An antibody Fv against a Bacteroidota NAD(P)-binding domain protein

The starting design is an antibody Fv set against a largely hydrophobic, helical patch on an NAD(P)-binding domain-containing protein from Bacteroidota. Nothing here is measured at the bench: the structures are predicted, and each effect is judged from the computed interface.

Target sequence: MNITIFGGTGPAGLLVIEKALADGHRVVTYVRPSTSISIENSKLVIIRGELSDAGRIEEAVIGADAVISLIGPKKKSKQLDISIGYMNIIAAMKKTGTKRLITAVSSSYSDPNDSFQFMVSFGVVMLKVLAPGILKDIVTFGDLIRNSGLDWTMARVPMLKTKPAQGNIHIGYAGDGKFSFFELSRADLANFLLAQLDTNDYLYKAPAISK

Starting Fv: VH: EVQLVQSGPELKKPGASVKVSCKASGYDFLDYTINWVRQAPGQGLEWMGWIVPENGGTTYADDFKGRFVFSLDTSVSTAYLQISSLKAEDTAVYYCERFGNENNWGQGTLVTVSS VL: DIQVTQSPSSLSASVGDRVTITCITSTDIGKNLNWYQQKPGKVPKLLISGASNLQPGVPSRFSGSGSGTDFTLTISSLQPEDVATYYCLQFDNPPFTFGQGTKVEIK

Folding the sequences together gives this model.
């Protein structure tokens, strides 16, 4: 398949790129101009630009069968920086006719299927106090994806750990008695995101996934 | 099992300082916020603030800004409350609490400030 | 600051009675409210998290309900070991705020 990947230079994103290439896909990765990426592969195309650059984003999405995105706010992110990125990604996908959008978002983004889980609710309280701009961005771009009209899946993630893939991850919702706020390996996240290329089980759904 | 073990009771004179310790065990210390709670004799519970072990961030209720300082030693999974320039009205039991779905309280530390 | 009004401040009831304690918050806090029990001479203990989630080991006669601004702790059949002071805590926004407490006694 032709896959465009956003947020590919983070630890989980590199694993997604590497696995997609190993599975025989052609990959376009969109990276910020200042970011180094050392992966060399004849099936990998690197496009450099900012999340605000709608034209460069469109160039990256042209010809894609699916888009996988791991972009998320960081301490140095500008207010609504990721939401602007998602607006441009969604617009590009609509213009080019690419429908499949597979994303990773924070478990602080709520879903109607969630029940109360203390650590998830308290995590939102901590963000409201310590980083309200980050929380606003997460809610904004989660809603943009949900209301996009695309064939979206949002994997809602807990704290990520750098560990080998463990398999047998829990796929559910906050408050289901099994979702863990504290652990998902980045390798397991990468495997889950790529598995969504071959299934509609989570189409228009935002499952919470964990160890 | 999760345990929070606090340092023993303190008898202090006005103007002195005290440092209460709260040693945590049985869980990953970095995963949970520690609340500090005061209970003056015969009174209700009063939230003093929190400390976040992952990054050391603190938030204090207004009445506890200044003389009350939360700190950590993550290498020994211990939270601290330091109270400076002690006053008689600081006489209370001070609790640490692991704030979570299965939260746990320390046994409390009585600080008595008497002239 | 979010104000929490807990009522009653004390009550006396017979063994087997249904006991109801309320907390009303000044703003909508969703379900970000805990209930604690403090028996005489003991440390506080979490009974109910998130308005309605009963902690392991807590007797089923305890229940919590409510969302938004109005919250209720219910003891369906009061027992002698339930003599305690009960507190709610809002944790929606710092400073977190305890209710003033409800002292429950057996008459």
């Amino acid at each position: 398949m032709n896959i465009t990947i956003f947020g590919g230079t983070g630890p989980a994103g590199l694993l997604v790129i590497e696995k997609a290439l190993a599975d025989g896909h052609r990959v376009v990765t969109y990276v910020r101009p200042s970011t180094s990426i050392s992966i060399e592969n004849s099936k990998l195309v690197i496009i450099r630009g900012e999340l605000s650059d709608a034209g460069r984003i469109e160039e990256a999405v042209i010809g894609a069968d699916a888009v996988i995105s791991l972009i998320g706010p960081k301490k140095k992110s500008k207010q609504l920086d990721i939401s602007i990125g998602y607006m441009n990604i969604i617009a590009a996908m609509k213009k080019t006719g690419t429908k499949r959008l597979i994303t990773a978002v924070s478990s602080s983004y709520s879903d109607p299927n969630d029940s109360f889980q203390f650590m998830v609710s308290f995590g939102v309280v901590m963000l409201k106090v310590l980083a309200p701009g980050i929380l606003k961005d997460i809610v904004t771009f989660g809603d943009l994806i949900r209301n996009s009209g695309l064939d979206w899946t949002m994997a809602r993630v807990p704290m990520l750990k750098t560990k080998p893939a463990q398999g047998n991850i829990h796929i559910g919702y906050a408050g289901d008695g099994k979702f863990s706020f504290f652990e998902l390996s980045r390798a397991d996240l990468a495997n889950f995101l790529l598995a969504q290329l071959d299934t509609n089980d989570y189409l228009y759904k935002a499952p919470a996934i964990s160890k | 099992e999760v345990q929070l073990v606090q340092s023993g009771p303190e008898l202090k004179k006005p103007g002195a300082s005290v440092k209460v310790s709260c040693k945590a065990s049985g869980y990953d210390f970095l995963d949970y916020t520690i609340n500090w709670v005061r209970q003056a004799p015969g009174q209700g519970l009063e939230w003093m603030g929190w400390i976040v072990p992952e990054n050391g961030g603190t938030t204090y209720a207004d009445d506890f800004k200044g003389r009350f300082v939360f700190s950590l030693d993550t290498s020994v999974s211990t939270a601290y409350l330091q109270i400076s320039s002690l006053k008689a009205e600081d006489t209370a039991v001070y609790y640490c609490e692991r704030f979570g779905n299965e939260n746990n309280w320390g046994q409390g530390t009585l600080v008595t400030v008497s002239s | 600051d979010i104000q929490v009004t807990q009522s009653p401040s004390s009550l006396s009831a017979s063994v087997g009675d249904r006991v109801t304690i309320t907390c009303i918050t000044s703003t909508d806090i969703g379900k970000n409210l805990n209930w604690y029990q403090q028996k005489p001479g003991k440390v506080p203990k979490l009974l109910i998290s998130g308005a309605s989630n009963l902690q392991p080991g807590v007797p089923s006669r305890f229940s919590g309900s409510g969302s938004g601004t109005d919250f209720t702790l219910t003891i369906s059949s009061l027992q002698p070991e339930d003599v305690a002071t009960y507190y709610c805590l809002q944790f929606d926004n710092p400073p977190f705020t305890f209710g003033q407490g409800t002292k429950v006694e057996i008459k």

HC and LC mark the antibody's heavy and light chains, numbered sequentially along each chain rather than by an antibody scheme. Residues without either prefix belong to the target.

The helix presents Phe118 to HC Phe99, HC Asn101 and LC Phe91, while Phe122 is surrounded by HC Thr33, HC Trp50, HC Phe99 and LC Phe96. Farther along, Val125 meets LC Phe96, Met126 meets HC Trp50 and HC Val52, and Val129 meets HC Trp50 and LC Pro94. LC Asp92 forms a salt bridge with Lys128 and also hydrogen-bonds to it through its backbone. At the margins, HC Tyr32 lies against Met119, HC Asp31 and HC Tyr32 share the loop residue Phe182, and LC Lys31 rests on another loop residue, Phe116.

1. The first round makes LC Asp92→Asn in CDR-L3, and predicted affinity falls sharply. The model can no longer place the Fv reliably, so there are no new contacts to inspect. Asparagine has nearly the same shape and could still offer the backbone hydrogen bond, but it has no charge to pair with Lys128. The salt bridge is therefore the likely loss, and we keep the aspartate.

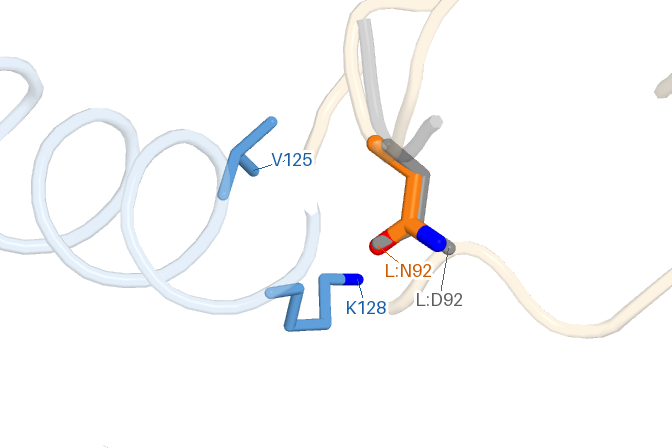
LC Asp92→Asn, overlaid on the earlier pose near Val125 and Lys128, with the old side chain gray, the new one orange and target residues blue. Throughout, dashed lines are the polar contacts of just the one model drawn; the text goes by what most predictions agree on, which may be fewer bonds.

2. HC Asn101→Trp, in CDR-H3, is predicted to impair binding. The asparagine sits against Phe118, whereas the tryptophan only grazes Phe118 and Met119. A large ring might seem a natural partner for these greasy residues, but it apparently cannot settle against them from here. The starting design stands.

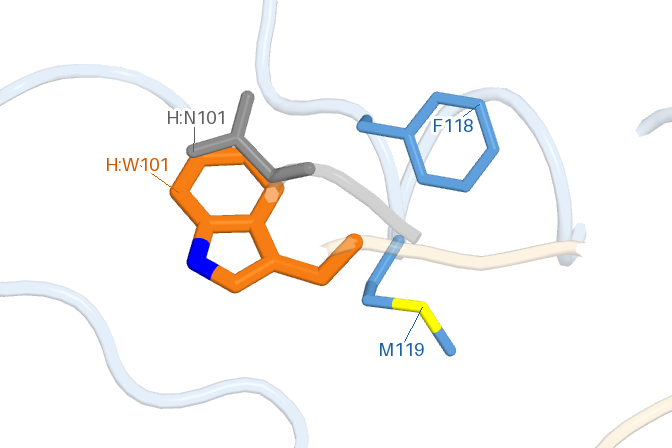
HC Asn101→Trp beside Phe118 and Met119.

3. Together, HC Phe99→His and LC Phe91→Pro are strongly disfavored by the calculation, which finds no dependable binding mode. Both original rings contact Phe118, and HC Phe99 also reaches Phe122. Histidine is smaller and more polar, while proline removes an aromatic ring and constrains CDR-L3. Thinning this aromatic cluster is a plausible cause, though the blame cannot be divided, and neither substitution is kept.

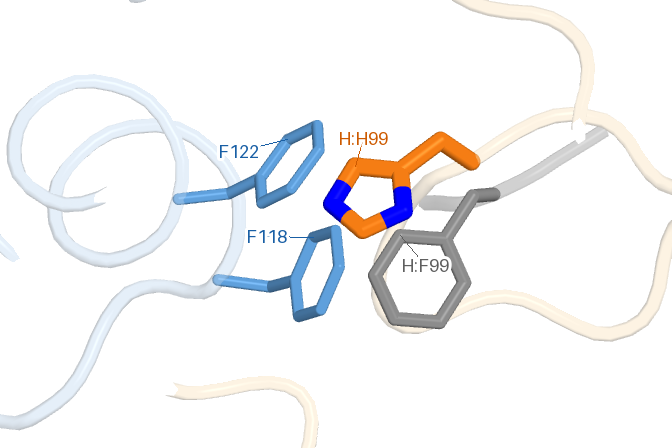
HC Phe99→His near Phe118 and Phe122, superimposed on the earlier pose.

4. With HC Tyr32→Phe in CDR-H1, predicted affinity is essentially unchanged. The ring lies against Met119 and Phe182 with or without its hydroxyl, which suggests that the ring is what this position contributes. With nothing gained, the tyrosine stays.

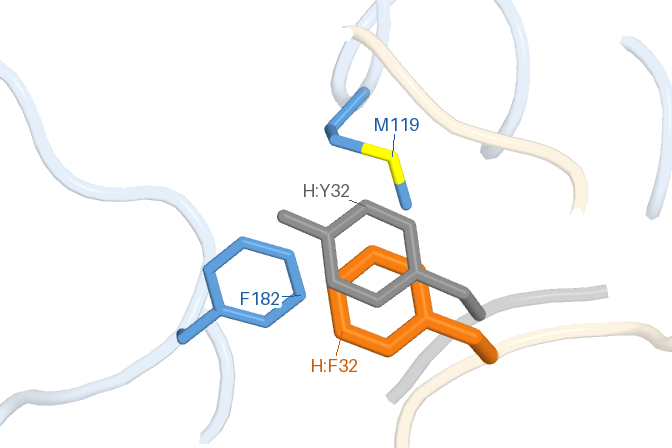
HC Tyr32→Phe with Met119 and Phe182.

5. This round pairs HC Gly100→Ser with HC Asn103→Phe in CDR-H3, and predicted affinity rises. The serine, like the glycine, only skims Phe118 and Met119. The new phenylalanine meets Phe118, where the asparagine had no persistent contact with the target. Elsewhere, LC Asn53 gains a contact with Phe116, and HC Asn101 eases away from Phe118. Another ring around Phe118 is an attractive explanation, but the serine may also shape the loop, and neither substitution is tested alone. Both carry forward in what is now the best design so far.

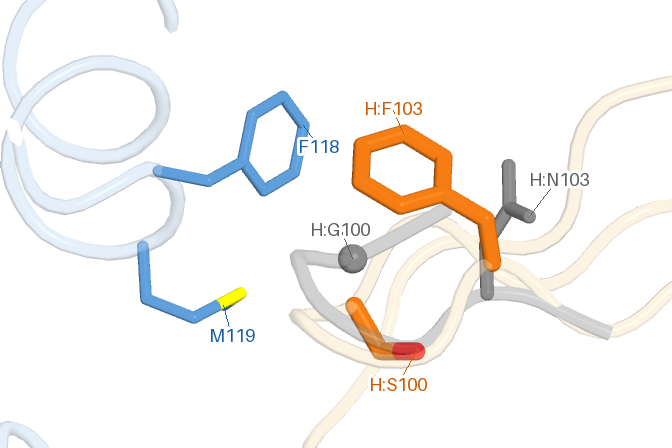
HC Gly100→Ser and HC Asn103→Phe near Phe118 and Met119.

6. LC Asn34→Phe, in CDR-L1, is predicted to be very damaging. The new ring does contact Phe118, which the asparagine hardly reaches, and HC Trp50 with Met126 and LC Phe91 with Ser121 also come together. However, HC Tyr32 loses Phe182, LC Asn53 loses Phe116, and LC Phe96 loses Phe122. I read this as extra bulk in an already filled pocket, shifting the helix in its seat. The asparagine is retained.

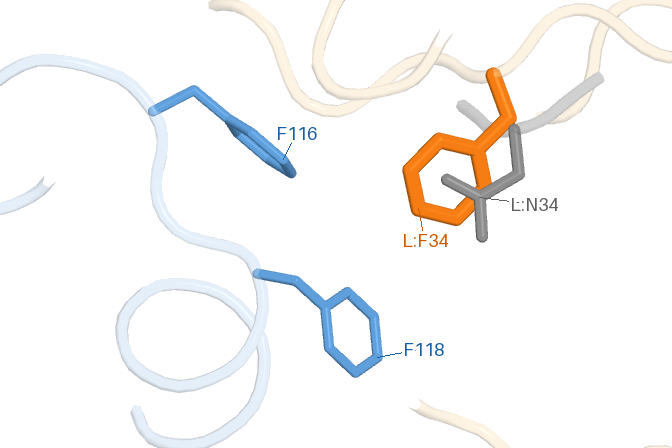
LC Asn34→Phe with Phe116 and Phe118.

7. Combining LC Phe91→Pro and LC Phe96→Tyr in CDR-L3 makes predicted affinity fall steeply, and the placement of the Fv becomes uncertain. In the best design so far, LC Phe91 spans Phe116 and Phe118, and LC Phe96 covers Phe122 and Val125. The pair removes one ring and puts a hydroxyl on the other, in nonpolar surroundings. The proline also appears in round 3, which makes it a suspect, but it is never tried alone. Both phenylalanines remain.

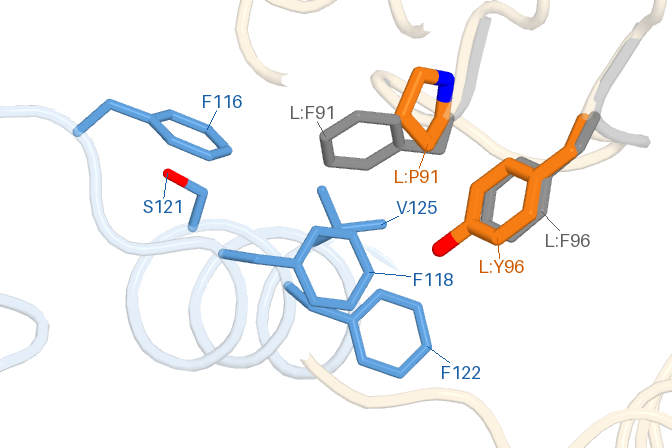
LC Phe91→Pro and LC Phe96→Tyr, overlaid on the earlier pose with Phe116, Phe118, Phe122 and Val125.

8. HC Thr33→Val in CDR-H1 is predicted to be tolerated, with no real gain or loss. Swapping the hydroxyl for a methyl keeps the contact with Phe122 and adds one with Met126. A small branched side chain seems to serve with or without the polar group, and we continue with threonine.

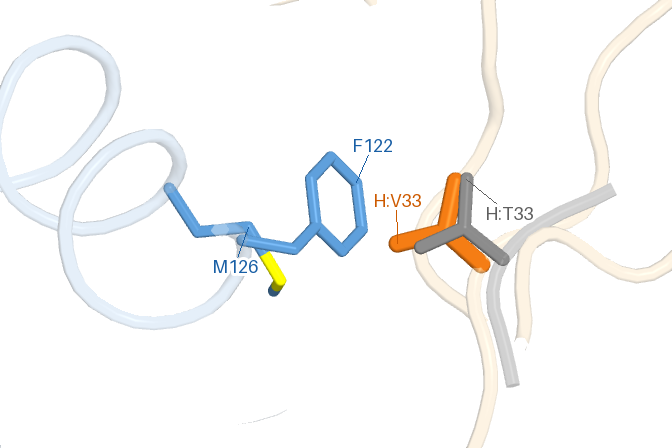
HC Thr33→Val beside Phe122 and Met126.

9. Next come HC Asn101→Ile and, in CDR-L2, LC Gly50→Ile, a pair predicted to impair binding severely. Beforehand, the asparagine lightly brushes Phe118 and Met119, and the glycine just reaches Phe116. Afterward, the complex is too uncertain to interpret. Either branched side chain could crowd this end of the helix, and this round cannot tell them apart. Both are set aside.

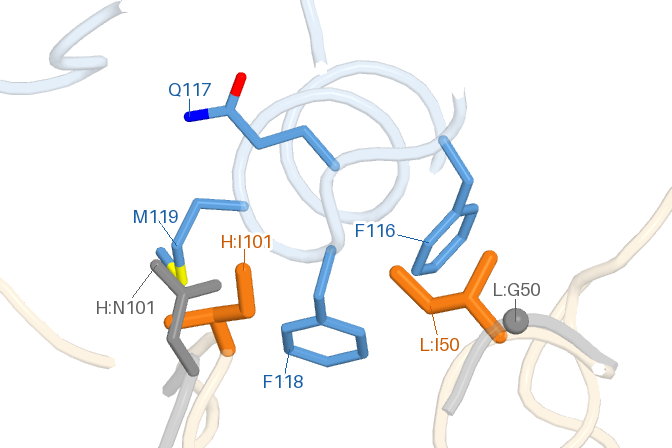
HC Asn101→Ile and LC Gly50→Ile, placed on the earlier pose near Phe116, Gln117, Phe118 and Met119.

10. HC Asn101→Pro leaves predicted affinity about where it was. The proline fits more closely against Phe118 and Met119 than the asparagine does, and HC Trp50 makes contact with Met126. The loop appears to accept this compact ring, but closer nonpolar contact alone brings no clear benefit, so it is not adopted.

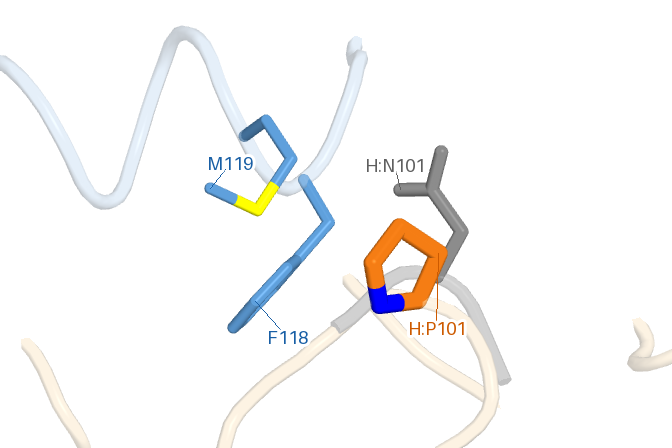
HC Asn101→Pro beside Phe118 and Met119.

11. At the same position, HC Asn101→Glu is predicted to improve binding. In place of the asparagine's glancing contact, the glutamate lies along Phe118 and Met119 and hydrogen-bonds to the backbone of Met119. That residue is near the start of the helix, where backbone NH groups often lack partners and a carboxylate is well suited. Proline makes similar nonpolar contacts without a gain, so the hydrogen bond is the likely difference. The glutamate joins the best design so far.

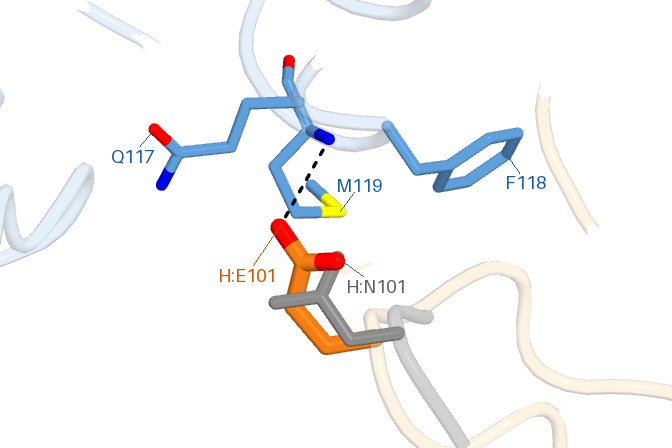
HC Asn101→Glu with Gln117, Phe118 and Met119.

12. Predicted affinity drops heavily with LC Gly50→Met, and the model fails to settle on a binding mode. The glycine makes only a marginal contact with Phe116, yet even a flexible side chain is not accommodated. Either the space must stay open or CDR-L2 needs glycine's backbone freedom. The substitution at this position may thus be enough to account for round 9, and the glycine stays.

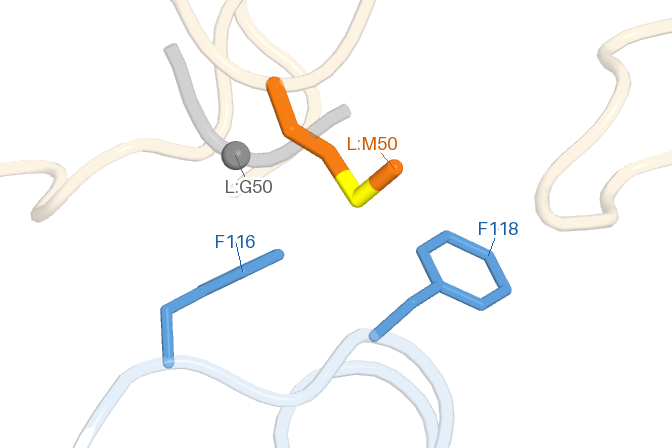
LC Gly50→Met near Phe116 and Phe118.

13. The calculation strongly disfavors HC Ser100→Leu. The serine lightly touches Phe118 and Met119, while the leucine skims only Phe118. More tellingly, the neighboring HC Glu101 loses both its side-chain contact with Met119 and its hydrogen bond to that residue's backbone. The bulkier residue probably displaces CDR-H3, so we keep the serine.

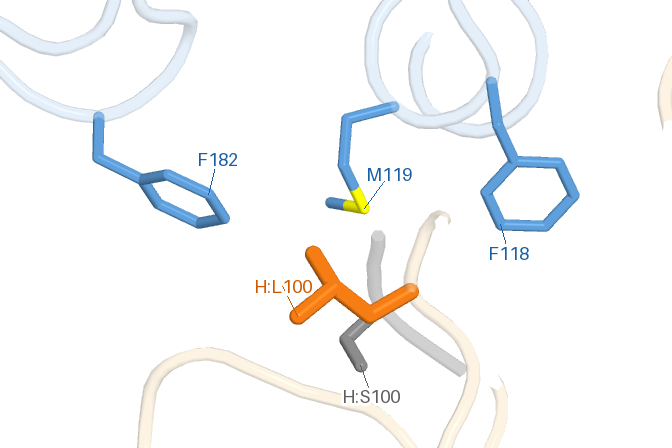
HC Ser100→Leu with Phe118, Met119 and Phe182.

14. HC Thr33→Pro is predicted to be damaging. In the best design so far the threonine reaches both Phe122 and Met126, and so does the proline, so the contacts do not explain the loss. Since valine is tolerated here, the missing hydroxyl is an unlikely cause, and proline may instead strain the CDR-H1 backbone. Threonine is retained.

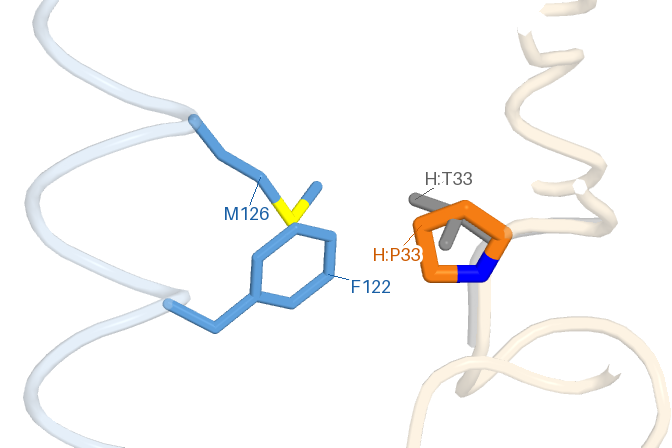
HC Thr33→Pro beside Phe122 and Met126.

15. With HC Ser100→Tyr and LC Gly50→Phe together, predicted affinity falls a long way, leaving no trustworthy model of the complex. Large rings replace a serine that grazes Phe118 and Met119 and a glycine that grazes Phe116. Each position has already responded poorly to a larger residue on its own, so either could be responsible. Neither substitution is kept.

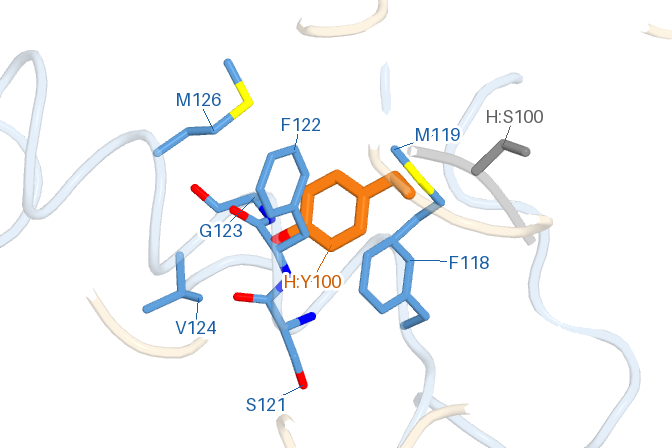
HC Ser100→Tyr, superimposed on the earlier pose near Phe118, Met119, Phe122 and Met126.

The best design overall comes from round 11 and carries HC Gly100→Ser, HC Asn101→Glu and HC Asn103→Phe, all in CDR-H3. Its predicted binding is far better than that of the starting design, although the modelled interface is only moderately confident.

Final Fv: VH: EVQLVQSGPELKKPGASVKVSCKASGYDFLDYTINWVRQAPGQGLEWMGWIVPENGGTTYADDFKGRFVFSLDTSVSTAYLQISSLKAEDTAVYYCERFSEEFNWGQGTLVTVSS VL: DIQVTQSPSSLSASVGDRVTITCITSTDIGKNLNWYQQKPGKVPKLLISGASNLQPGVPSRFSGSGSGTDFTLTISSLQPEDVATYYCLQFDNPPFTFGQGTKVEIK

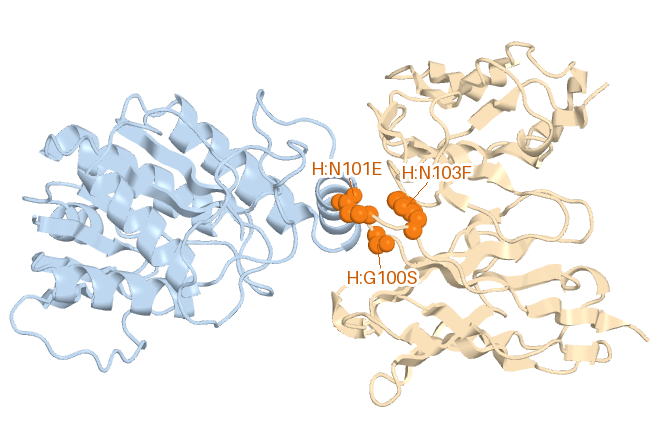
The whole final complex, with the target pale blue, the Fv pale orange and the side chains that differ from the start as orange spheres.

For this target, the predictions favor an aromatic cradle around the helix, with an acidic residue toward each end. HC Phe99, HC Phe103 and LC Phe91 gather around Phe118, while HC Phe99, HC Trp50 and LC Phe96 enclose Phe122, though none of these rings is tested on its own. HC Glu101 engages the Met119 backbone, and LC Asp92 supplies the charge for Lys128. At HC position 32, either tyrosine or phenylalanine covers Met119 and Phe182, and at HC position 33, either threonine or valine suits Phe122 and Met126.

The predictions also favor leaving room: a small residue such as serine at HC position 100, glycine at LC position 50, and asparagine rather than a bulky ring at LC position 34. They argue against neutralizing LC Asp92, thinning the aromatic cluster, and putting tryptophan at HC position 101 or proline at HC position 33. Hydrophobic as this patch is, an added nonpolar side chain seems to help only where it fits without displacing the contacts already made.